Target, a bacterial Rad52/Rad22 family DNA repair protein: MSEKIKKEPSEGSSKLVFRKLMPNEIECRIGQIKENGLTLLLYKDARVDMNILDETVGPLNWKREHGRDNRNCIVSIWDRDKKEWVSKEDTGTESNTEAEKGLASDSFKRACVNWGIGRELYSAPFIWVKNGDAAIAPIGGKYKCFDKFKVVKLTYKKNGDIDGLAIKNTKTNQVVFTQMPKEKEEK

Starting design, a 67-residue minibinder: SELSEEAVQEMYREAAKLQYEPDLKLAQEKLRNIFERMMERYPDPEIQKKLKRIYEQEMQFIKDLEQ

Structure prediction before any mutation:
Amino acid sequence: MSEKIKKEPSEGSSKLVFRKLMPNEIECRIGQIKENGLTLLLYKDARVDMNILDETVGPLNWKREHGRDNRNCIVSIWDRDKKEWVSKEDTGTESNTEAEKGLASDSFKRACVNWGIGRELYSAPFIWVKNGDAAIAPIGGKYKCFDKFKVVKLTYKKNGDIDGLAIKNTKTNQVVFTQMPKEKEEK
Amino acid sequence: SELSEEAVQEMYREAAKLQYEPDLKLAQEKLRNIFERMMERYPDPEIQKKLKRIYEQEMQFIKDLEQ
Repeated sequence: MSEKIKKEPSEGSSKLVFRKLMPNEIECRIGQIKENGLTLLLYKDARVDMNILDETVGPLNWKREHGRDNRNCIVSIWDRDKKEWVSKEDTGTESNTEAEKGLASDSFKRACVNWGIGRELYSAPFIWVKNGDAAIAPIGGKYKCFDKFKVVKLTYKKNGDIDGLAIKNTKTNQVVFTQMPKEKEEK
Repeated sequence: SELSEEAVQEMYREAAKLQYEPDLKLAQEKLRNIFERMMERYPDPEIQKKLKRIYEQEMQFIKDLEQ
């Protein structure tokens, strides 16, 4: 009986689904700044990934391992049906500001994307905020903006991509970007 | 039907023109105008029900931003 147990993909294991990000789990960061406006990029903190792992599989049922001086990260999740660790890995890239700390976080977050955590961020639209909606000023021959931005509304398509999106300037509390939903929101 | 699907996609395309409209009162007014034109263009009651559901969803999205 026990000697004939085969390891086959389990329907239960294949149903592992991580929830989508909520607006307060997404950071808006300023990208390029030009005289007529600026771009926003959507990010998440690695702690968001850890929270989603904890709540989905339990804190004892996942682990992370770094190699190559934090350039590589393996995220492993316990498969209860197969009684084994399933591993997914990725590599990070150095950031311009804090290469070593950024590399550890980036490699981990990329490995989490391979598990399906935060994949929706890759579907973010091009986000342009006009000067006037963002306070852009020339300082020392460069354009700068010290405003902060937050995601205030977020909906998802059936395929998990970002659909409706709205962003406010927290300094003015005004909406500075909207993308209207293009699909019926799931109930 | 193909006409029903065409109407639904056109409604979404027209609403997407509000993508960069930060004046929320103006956005609501524009969305209402879009909905009225779409209702005139598609007199079939079954299509109109679908258009109304889209309108209500899109309007609620904008109204939620008025906080």

The site combines a strand surface (target K153, T155, G164 to A166 and V175 to Q179) with the loop from M180 to E185. The binder faces it mainly with helix 1, the following loop and helix 3. All structures and outcomes here come from prediction, so real binding may differ.

Round 1 is A16R+Q19N. Binder A16 grazes target K182, while Q19 lies against target Q179 and hydrogen-bonds to it. Predicted affinity goes down, and the variant has no reliable docked position. Arginine may be repelled by K182, or the shorter asparagine may fall short of Q179.

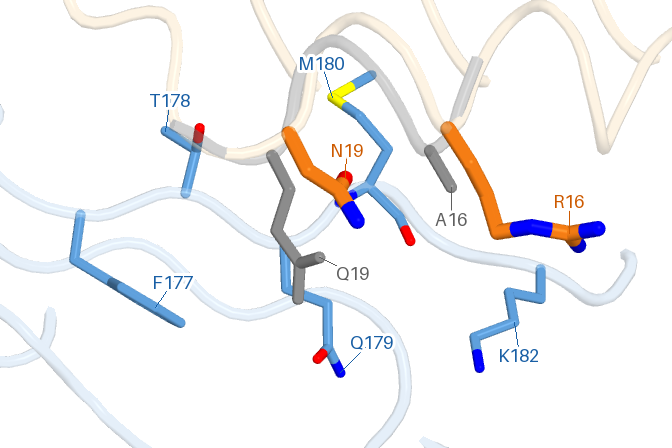
A16R+Q19N near target Q179 and K182, with old side chains gray, new ones orange and target residues blue. Here and below, any dashes link polar atoms that lie close in one sampled model; the text follows the consensus of the predictions, so the two can differ.

Round 2, Q19L+P22V, replaces the same glutamine and a loop proline that brushes target V175. The predicted outcome is a large loss of affinity, with no trustworthy pose. Leucine has no side-chain hydrogen bond to offer, and removing proline may loosen the loop.

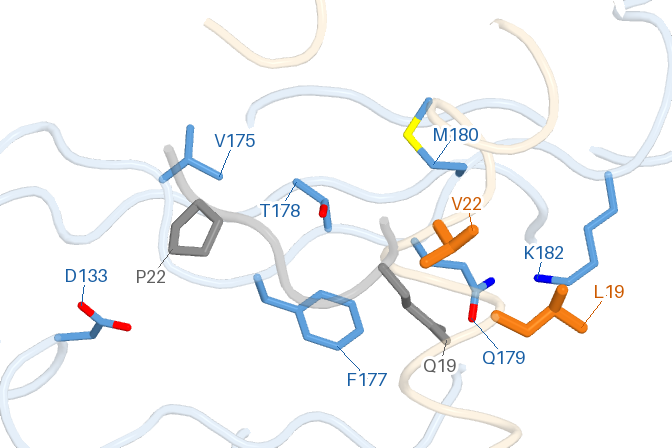
Q19L+P22V overlaid on the earlier pose, near target V175 and Q179.

Round 3 is Y12D+E58S. Binder Y12 rests on target P181 to E183 and hydrogen-bonds to the K184 backbone; E58 sits against target M180 and P181. With this pair, the binder's hold is expected to loosen sharply. No dependable complex emerges, plausibly because both replacements take packing surface away from the target loop.

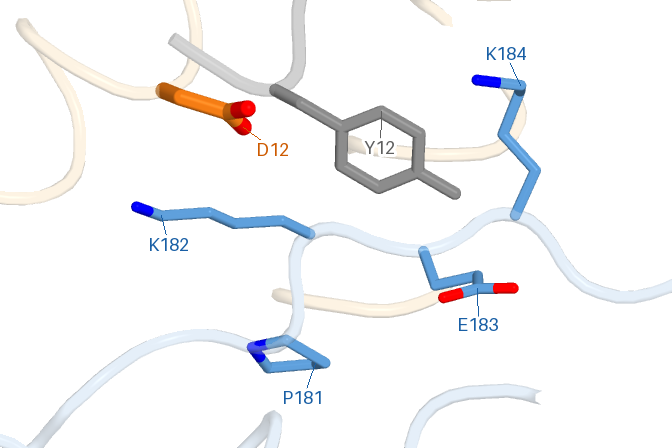
Y12D beside target P181 to K184.

Round 4 is R53K+F61L, both in helix 3. R53 has no lasting target contact, whereas F61 nestles among target K153, T155, G164 to A166, M180 and P181. For predicted binding, the pair is strongly detrimental, and placement becomes uncertain. I suspect leucine underfills the space, though R53K is not tested separately.

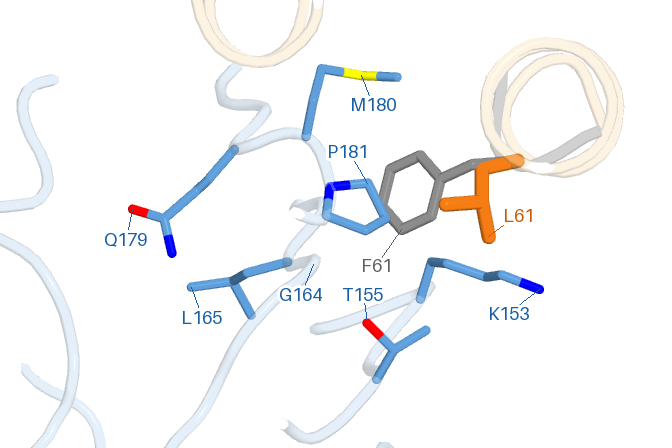
F61L overlaid on the earlier pose, among target K153, T155, M180 and P181.

Round 5, Y12F+Q19S, alters the tyrosine on the target loop and the glutamine paired with target Q179. The model flags it as much tighter than the baseline. F12 gives up the hydrogen bond but packs along target P181 to K184, S19 hydrogen-bonds to the target M180 backbone, and binder L24 leaves target V175. A short polar side chain may let the binder loop settle closer, although credit cannot be split. This becomes the baseline.

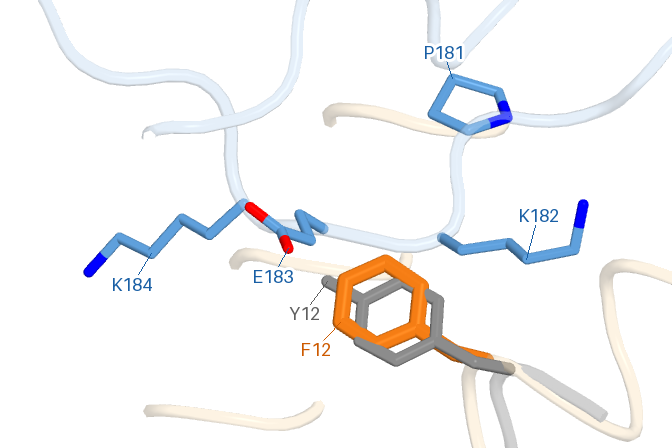
Y12F beside target P181 to K184.

Round 6 is P22E+Q57N. Binder P22 only skims target V175; Q57 leans on target K184 and hydrogen-bonds to the E183 and E185 backbones. As a result of the pair, much predicted affinity is lost, along with any convincing pose. Asparagine may be too short to reach those backbones, and losing proline could also matter.

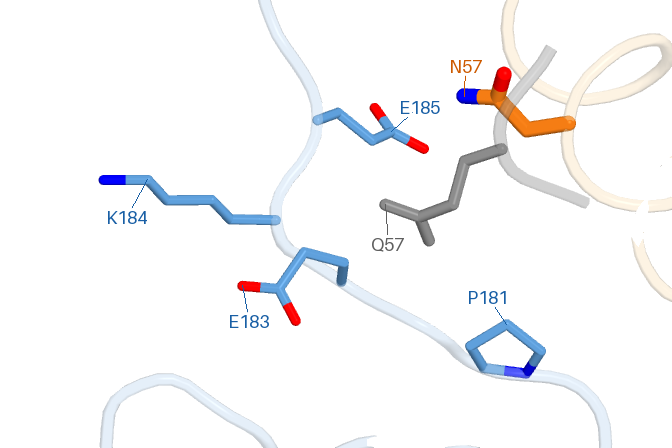
Q57N near target P181 and E183 to E185.

Round 7, F12Y+S19Y, changes the ring along target P181 to K184 and the serine bonded to the M180 backbone. Computed affinity drops steeply, and the model cannot settle on a complex. Since the starting design docks with Y12, crowding by tyrosine at 19 is the likelier explanation.

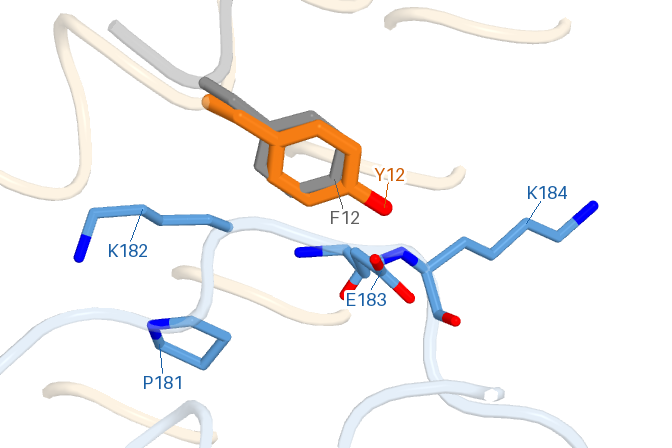
F12Y overlaid on the earlier pose, beside target P181 to K184.

Round 8 is Y20N+Q57Y. In the baseline, binder Y20 packs against target F177 and T178 and hydrogen-bonds to T178 through its backbone, while Q57 bonds to the target E183 and E185 backbones. The prediction is a large gain of affinity. N20 keeps the F177 contact and backbone bonds, adding a side-chain bond to the T178 backbone. Y57 lies across target P181, K184 and E185, still bonding to the E185 backbone. Binder R53 is no longer close to the like-charged target K184, and F61 loses target A166. Better backbone pairing and broader loop coverage may both help. Both substitutions join the baseline.

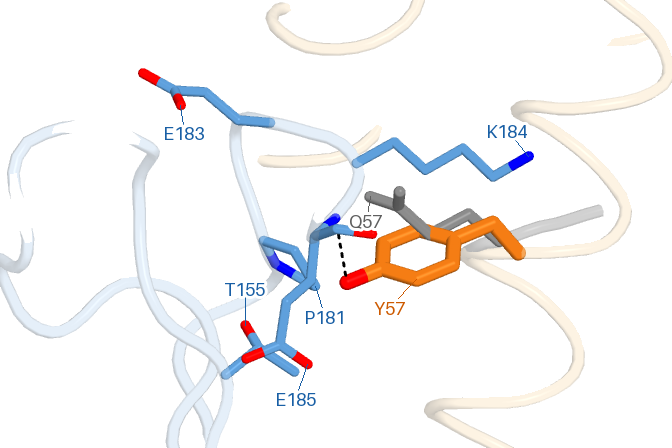
Q57Y near target P181 and E183 to E185.

Round 9 is A15V+S19A. Binder A15 lightly touches target M180, whose backbone is also S19's hydrogen-bond partner. With these in place, the modelled hold weakens greatly. The binder shifts to another pose, with V15 against target P59 and L60 and A19 grazing L60. Losing the serine hydroxyl may release an anchor, though valine could contribute.

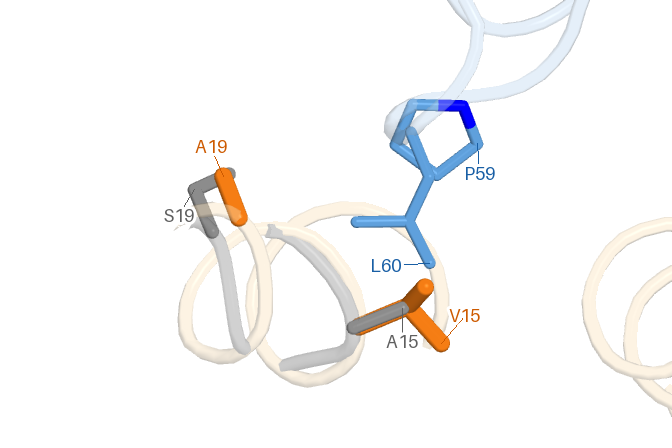
A15V+S19A near target P59 and L60, with the old binder overlaid on the new pose.

Round 10, E58M+F61W, replaces the glutamate against target M180 and P181 and the phenylalanine between the target strands and loop. For binding, this is predicted to be very unfavorable. M58 loses target P181, W61 loses T155, and binder N20 loses its side-chain bond to the T178 backbone. Binder P22 now packs on target V175 and V176, and L24 on V175. Perhaps the larger ring tilts the binder into a poorer fit.

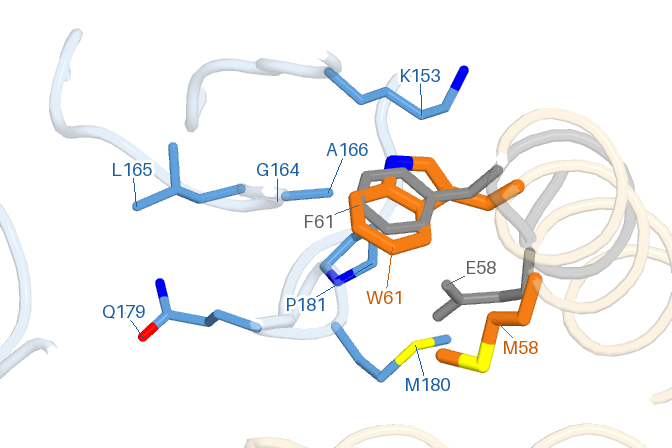
E58M+F61W near target K153, G164, L165, M180 and P181.

Round 11 is A16T+L24K. Binder A16 now packs against target K182, and L24, in helix 2, has no persistent target contact. The model calls this much looser than the baseline and gives no reliable placement. Branched threonine may crowd K182 or strain helix 1, while lysine could disturb the binder's own packing.

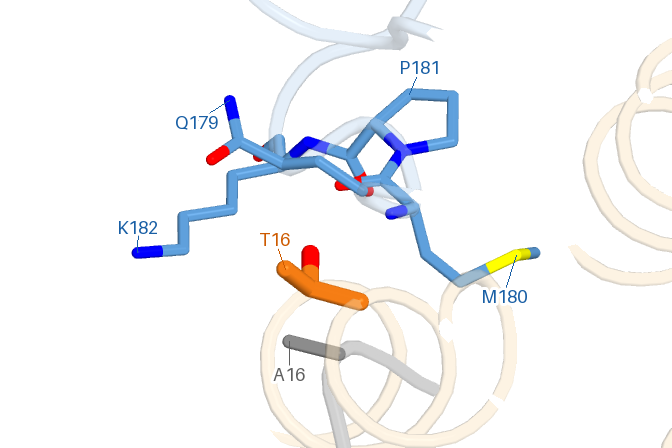
A16T overlaid on the earlier pose, near target Q179 to K182.

Round 12 is A15V+Y57F. Binder A15 just reaches target M180; Y57 covers target P181, K184 and E185 and bonds to the E185 backbone. The substitutions cost a great deal of predicted affinity. V15 packs against M180, and F57 contacts P181, E183 and K184 but loses E185. The missing hydroxyl is a plausible cause, although A15V also appears in round 9's loss.

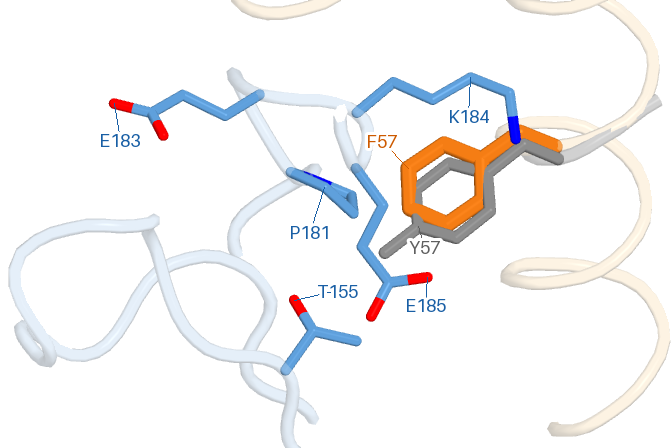
Y57F near target P181 and E183 to E185.

Round 13 is F12Y+E58Q. Binder F12 lies along target K182 to K184, and E58 against M180 and P181. Modelled affinity falls. Y12 touches only K182, bonding to its backbone, while Q58 keeps its packing and adds a bond to the P181 backbone. Binder A15 packs against target M180, and S19 trades its M180 bond for the F177 packing and T178 backbone pairing that N20 loses. The new hydrogen bonds apparently do not make up for this slip of the binder loop.

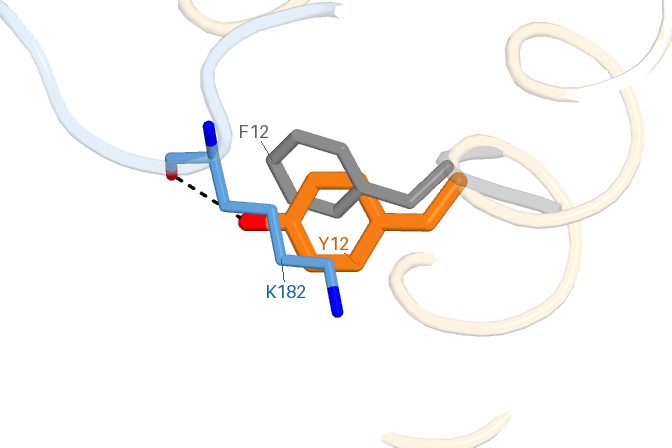
F12Y beside target K182, with the old binder overlaid on the new pose.

Round 14, A15G+F61Y, changes the alanine skimming target M180 and the ring enclosed by target K153, T155, G164, L165, M180 and P181. A large affinity loss is predicted, with no credible pose. Glycine can destabilize a helix, and the added hydroxyl may not fit the enclosure.

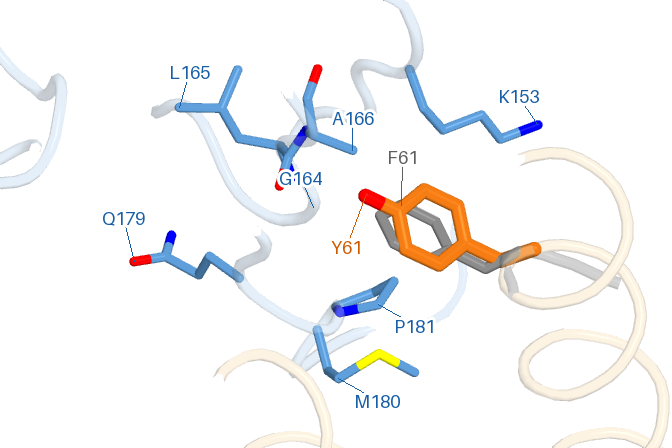
F61Y overlaid on the earlier pose, among target K153, G164, L165, M180 and P181.

Round 15, E58T+F61L, replaces both of these helix 3 contacts with target M180 and P181. Given this pair, the hold is expected to slacken considerably. The binder docks differently, with T58 on target I139 and L61 on K144 and F146. Smaller side chains probably leave too little to hold helix 3 at the original site.

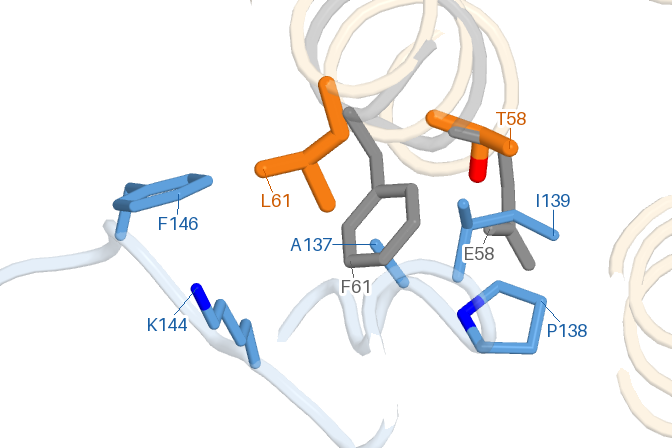
E58T+F61L near target I139, K144 and F146, with the old binder overlaid on the new pose.

The best design is the round 8 baseline, Y12F+Q19S+Y20N+Q57Y, predicted to bind far better than the start and with a confidently modelled interface: SELSEEAVQEMFREAAKLSNEPDLKLAQEKLRNIFERMMERYPDPEIQKKLKRIYEYEMQFIKDLEQ

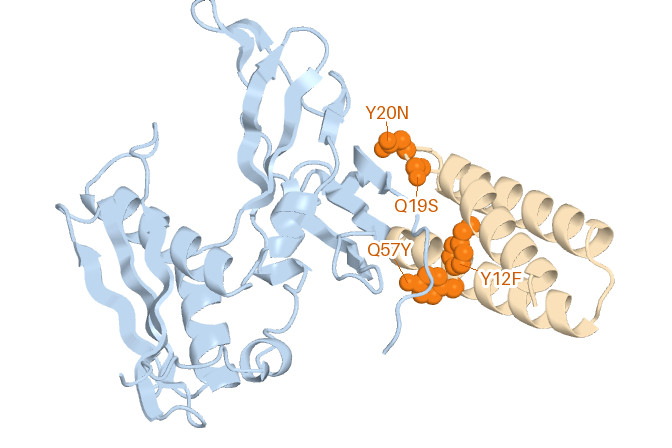
The final complex, with the target pale blue, the binder pale orange and side chains changed from the start as orange spheres.

The predictions favor aromatic rings along the target's P181 to E185 loop: phenylalanine at binder 12, and tyrosine at 57, where it also bonds to the backbone. In the binder loop they favor small polar side chains, with S19 and N20 bonding to the target M180 and T178 backbones.

On helix 3, they favor keeping F61 between the target strands and loop, with E58 against M180 and P181. The best design also retains I62 on target M180, L65 on A166 and the D64 salt bridge to K153, none of which is varied.

Variants that replace binder F61, E58, P22 or the alanines at 15 and 16 all fare worse, as do those with leucine, tyrosine, alanine or asparagine at 19, or asparagine or phenylalanine at 57. Since substitutions always come in pairs, treat these as changes to be wary of, with individual blame unsettled.